Single-residue edits in a minibinder against actin-related protein 2/3 complex subunit 3

The target is actin-related protein 2/3 complex subunit 3 from Peronosporaceae.

Target sequence: MPAYHSSLNELQTQEACGCAILPIKTRARGPAPPAPEDQEDVVDEILTLFRANVLFTNFEIKGGADRVLIYGTLFVHLCLKKLERCTTKADATRILQQTAVDAFAIPGDSGFPLGGLVRAPSSANEAEMIRGFFKQLREAIAFRLVDQVFPNGEKSKWWMFFAKRKFMNKELTR

Starting binder sequence: MTKEEKYELLKEKLKEIEASWPETEKYAEKKAKEEGISVEEAYKRRERKVLRDLLEKVVEIQKMP

Every structure and binding outcome described here is a computed prediction, and none comes from a laboratory measurement.

1. The edit L55->K changes a leucine in the binder's second helix that packs against the target's own L55 and its neighbor F56. Predicted affinity increases, and this mutant becomes the running best. The lysine reaches the same target residues, while a backbone hydrogen bond with target Y4 passes from binder V58 to binder K6. Lysine may suit the edge of a hydrophobic patch, where its long carbon stem can cover the target and its charged tip can stay in water.

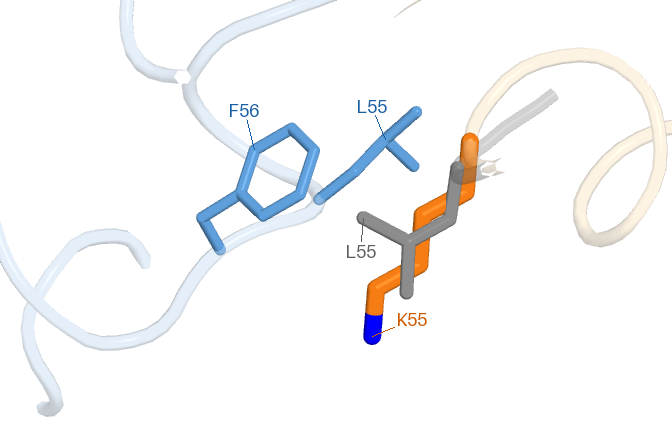
The edit L55->K beside target L55 and F56, with the old side chain in gray, the new one in orange and the target's residues in blue. In every panel, a dashed line is a polar contact in that particular model; the text goes by what most predictions agree on, which may be fewer bonds.

2. K55->Q replaces that lysine, which lies across target L55 and F56, with a neutral amide. The result is a decrease in predicted affinity, so K55 stays. Glutamine touches the same partners, and the contacts alone do not account for the difference. The lysine's longer stem, its positive charge or both may matter.

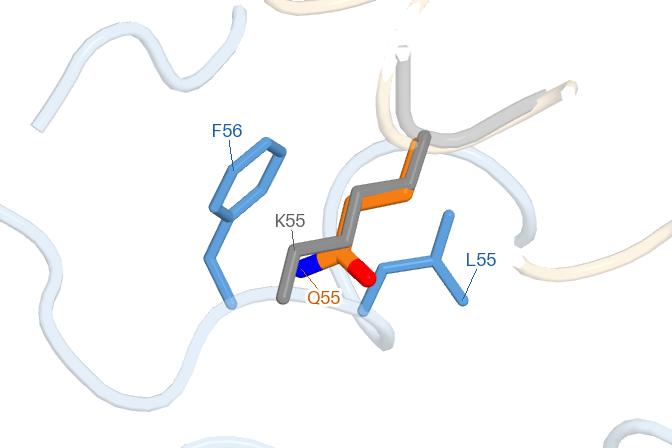
Binder position 55 with the edit K55->Q, shown with target L55 and F56.

3. I17->L swaps one isomer for another in the binder's first helix, where isoleucine rests against target W158. Predicted affinity is essentially unchanged, and I17 is retained. Leucine also meets the tryptophan, which suggests that this contact can accept either branching pattern in a nonpolar side chain of this size.

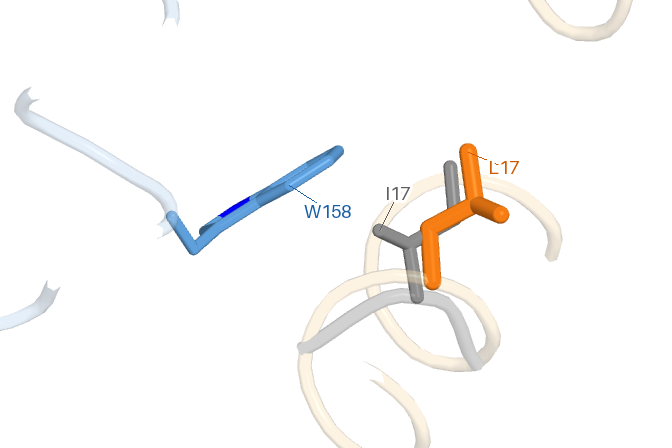
The edit I17->L next to target W158.

4. E25->K reverses the charge of a first-helix glutamate that forms a salt bridge with target K157. Predicted affinity holds about level, and the edit is not carried forward. The lysine finds no lasting partner on the target, and the salt bridge between binder E47 and target K164 also disappears. These ion pairs seem to contribute little, as is common when water competes for the charged groups.

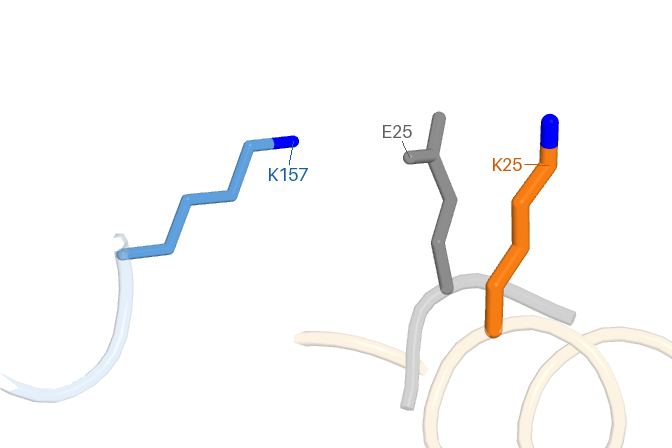
The edit E25->K and target K157.

5. V59->R puts a long, charged side chain in place of a second-helix valine that contacts target P2 and F56. There is no appreciable change in predicted affinity, so the running best keeps V59. Arginine preserves both contacts. Its flexible stem can probably stand in for the valine while its charged end points away.

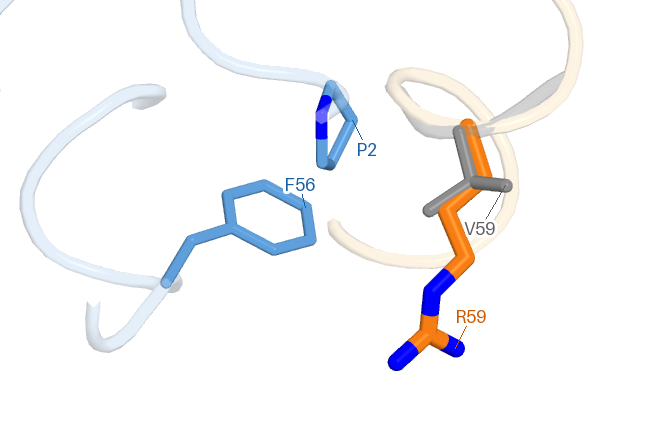
Target P2 and F56 around the binder edit V59->R.

6. E8->K reverses a charge in the first helix, at a residue with no persistent contact with the target. Predicted affinity stays about the same, and E8 remains. The lysine makes no regular contact either. Elsewhere, binder Y7 picks up packing against target E45, and binder V58 and Q62 replace K6 in backbone hydrogen bonding with target Y4. That bonding can apparently rearrange at little cost.

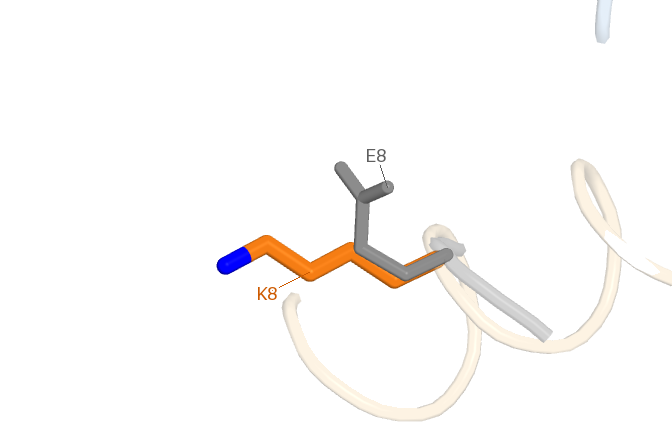
The edit E8->K, with no target residue near enough to be drawn.

7. E18->H exchanges a first-helix glutamate that leans on target W158 for a small, polar ring. The mutant is on a par with the running best in predicted affinity and is set aside. Histidine maintains the contact with W158, so the negative charge appears to be dispensable here.

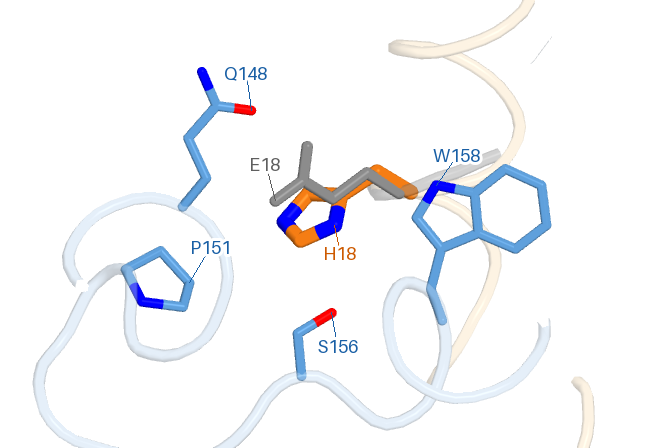
The edit E18->H among target Q148, P151, S156 and W158.

8. L10->M alters a first-helix leucine that sits against target Y4 and A52. Predicted affinity decreases sharply, and L10 is kept. Methionine still reaches both residues, although binder K6 loses its backbone hydrogen bond with Y4. The loss of that bond from K6 is tolerated in mutant 6, where other residues take it over, but no replacement appears here. Branched leucine may also fill this site more snugly than the longer, more flexible methionine.

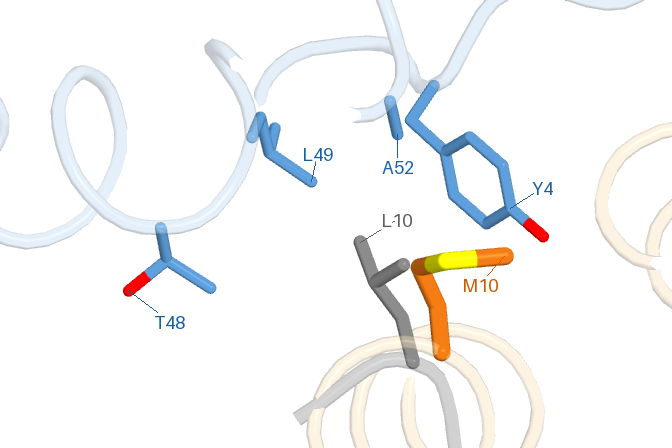
The edit L10->M with target Y4, T48, L49 and A52.

9. I61->V removes a carbon from a second-helix isoleucine that only grazes target Y4. This mutant shows a decrease in predicted affinity and is dropped. Valine is just as marginal a partner for Y4, and backbone hydrogen bonding with that tyrosine moves from binder K6 to V58 and Q62. The same shift does no harm in mutant 6, so the contacts leave the decrease unexplained.

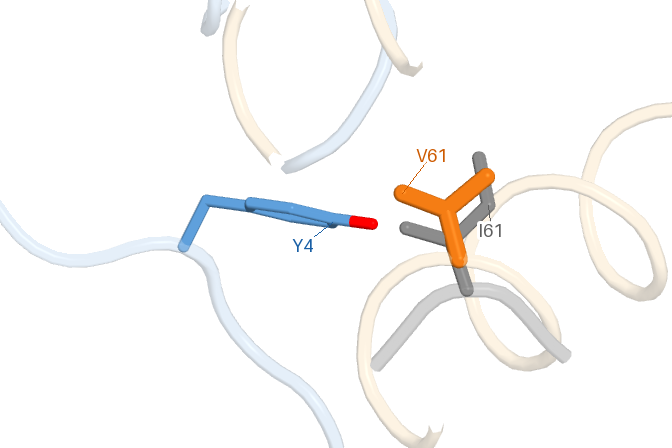
Target Y4 and the binder edit I61->V.

10. E18->F places a nonpolar aromatic ring where the binder's glutamate lies against target W158. A large decrease in predicted affinity follows, and E18 stays. The complex can no longer be modelled reliably, so no new contacts can be assigned. Because histidine is tolerated, a ring as such is unlikely to be the problem. Phenylalanine may be too bulky or too nonpolar for this spot.

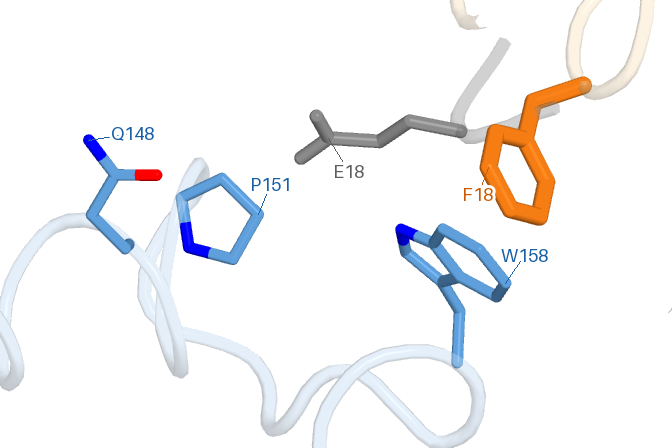
The edit E18->F, overlaid on the earlier design's pose, with target Q148, P151 and W158.

11. V58->R changes a second-helix valine that nestles against target Y4 and F56. Predicted affinity decreases steeply, and the valine is retained. The mutant has no dependable binding geometry. A plausible reason is that the space by these aromatic rings is too tight and too dry for arginine, unlike the space at neighboring position 59.

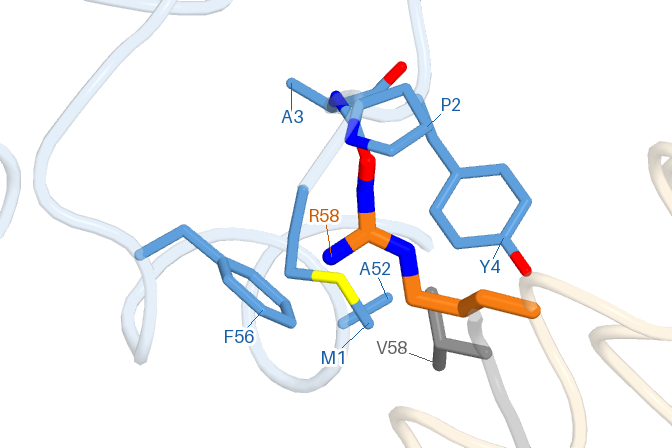
The edit V58->R with target M1, P2, A3, Y4, A52 and F56.

12. K11->Y replaces a first-helix lysine that forms a salt bridge with target E40 and packs along T48. The decrease in predicted affinity is large, and the running best keeps K11. How the mutant would sit on the target is uncertain. Tyrosine cannot form the ion pair, and its rigid ring may not fit where a slender lysine does, but this edit does not separate charge from shape.

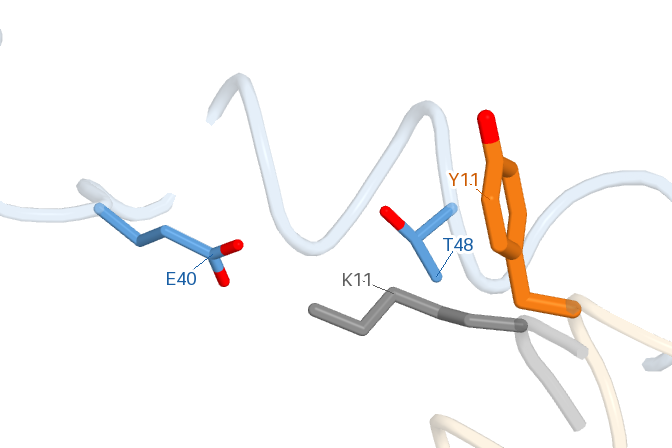
The edit K11->Y near target E40 and T48.

13. K55->V puts a short, branched side chain in place of the binder lysine that spans target L55 and F56. Predicted affinity decreases, so K55 remains. Valine touches target L55 but no longer F56. Binder E25 gains packing against target K157, and the backbone hydrogen bond with Y4 returns from K6 to V58. Lysine outperforms leucine, glutamine and valine here, which points to a preference for length, positive charge or both over hydrophobicity alone.

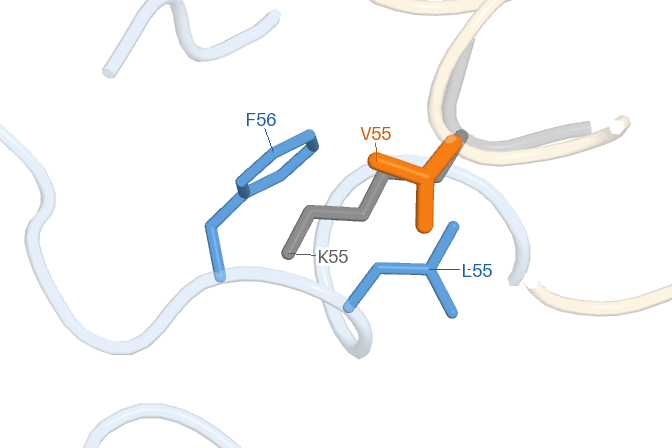
The edit K55->V alongside target L55 and F56.

14. E47->R reverses the charge of a second-helix glutamate that packs against target F161 and forms a salt bridge with K164. This brings an increase in predicted affinity, and the mutant, carrying K55 and R47, becomes the running best. Arginine keeps the F161 contact and gives up the salt bridge, which mutant 4 also loses without penalty. Its long stem and flat, cationic end may suit the aromatic ring better, although the contacts do not establish this.

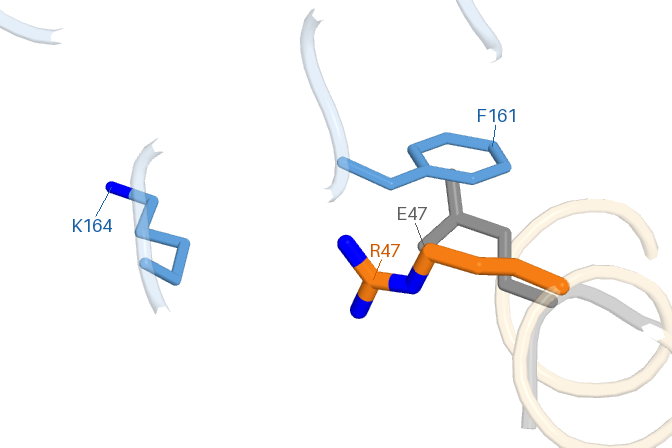
The edit E47->R with target F161 and K164.

15. K6->Q changes the first-helix lysine that takes part in a backbone hydrogen bond with target Y4. Predicted affinity decreases greatly, and K6 is kept. Glutamine merely brushes Y4, and new packing between binder E25 and target K157 does not make up the loss. The lysine probably helps secure the target's N-terminal loop, and no other binder residue takes over its bond in this mutant.

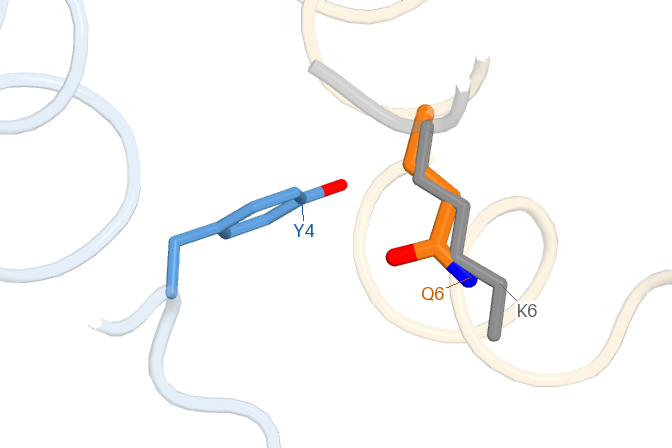
The edit K6->Q beside target Y4.

16. E18->Q removes the charge, but keeps the shape, of the binder glutamate that rests on target W158. Predicted affinity barely moves, and E18 remains in the running best. Glutamine makes the same contact. Taken with histidine and phenylalanine, this suggests that position 18 accepts polar side chains of moderate size, whether charged or not.

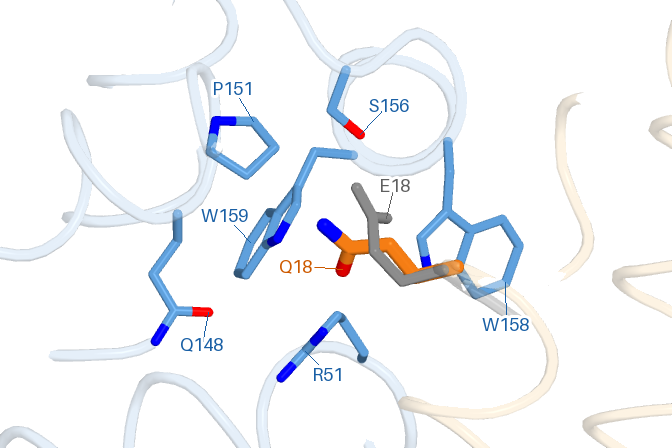
The edit E18->Q with target R51, Q148, P151, S156, W158 and W159.

17. V59->W puts the largest aromatic side chain where the binder's valine meets target P2 and F56. Predicted affinity decreases markedly, and the edit is discarded. Tryptophan contacts target M1 and P2 but loses F56, and the backbone hydrogen bond with Y4 shifts from binder K6 to V58. Farther away, binder W21 loses target F161 and binder L51 loses target W158. The rigid ring may push the binder out of position, whereas the tolerated arginine can bend aside.

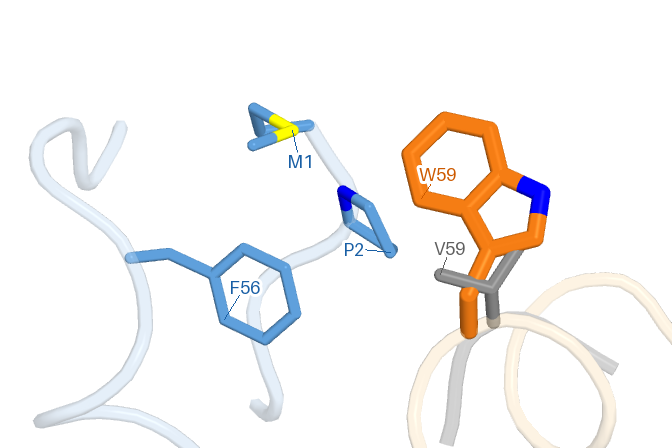
The edit V59->W and target M1, P2 and F56.

18. L54->F enlarges a second-helix leucine that packs against target L55 and W158. Predicted affinity increases, and this mutant becomes the running best. Phenylalanine keeps both partners and also reaches target R51 and A52. Binder L10 gains contact with target L49, and binder W21 and E25 with K157, while W21 leaves F161 and binder V50 and L51 leave W158. The ring probably fills room that leucine leaves between the target's helices, and the surrounding side chains resettle.

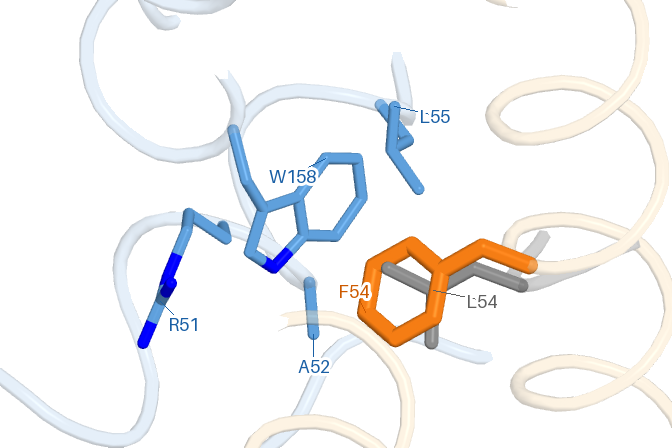
The edit L54->F among target R51, A52, L55 and W158.

The best design overall carries E47->R/L54->F/L55->K. Its predicted affinity is much higher than that of the starting design, and its interface is modelled with confidence.

Final binder sequence: MTKEEKYELLKEKLKEIEASWPETEKYAEKKAKEEGISVEEAYKRRRRKVLRDFKEKVVEIQKMP

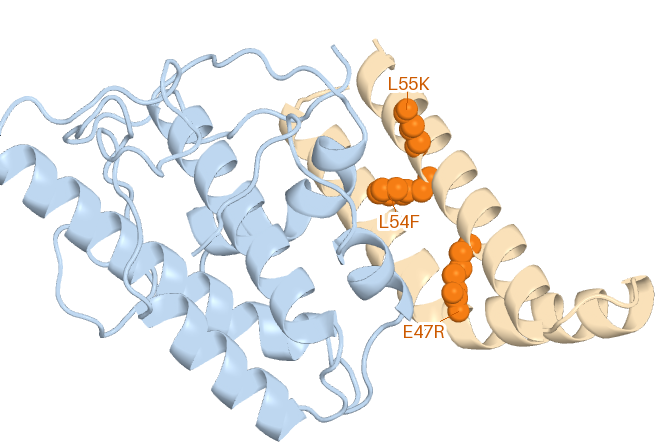
The whole final complex, with the target in pale blue, the binder in pale orange and the side chains that differ from the start as orange spheres.

Against this target, the predictions favor a closely fitted nonpolar core on the helix running from T48 to L55, flanked by Y4 and F56 on one side and W158 and F161 on the other. In the binder, that means leucine at 10, a compact valine at 58 and phenylalanine at 54, with isoleucine preferred to valine at 61. Binder Y7, L14, W21, L51 and Q62 also line the modelled interface, but no edit tests them.

Around the core, the predictions favor long, positively charged side chains: K6 by target Y4, K11 paired with target E40, R47 against target F161 and K55 across target L55 and F56. Positive charge is not a general benefit, since it changes little at binder positions 8, 25 and 59. Position 17 accepts isoleucine or leucine, and position 18 accepts a polar residue of moderate size. The choices predicted to cost the most affinity are bulky aromatics at 11, 18 and 59, arginine at 58, methionine at 10 and glutamine at 6.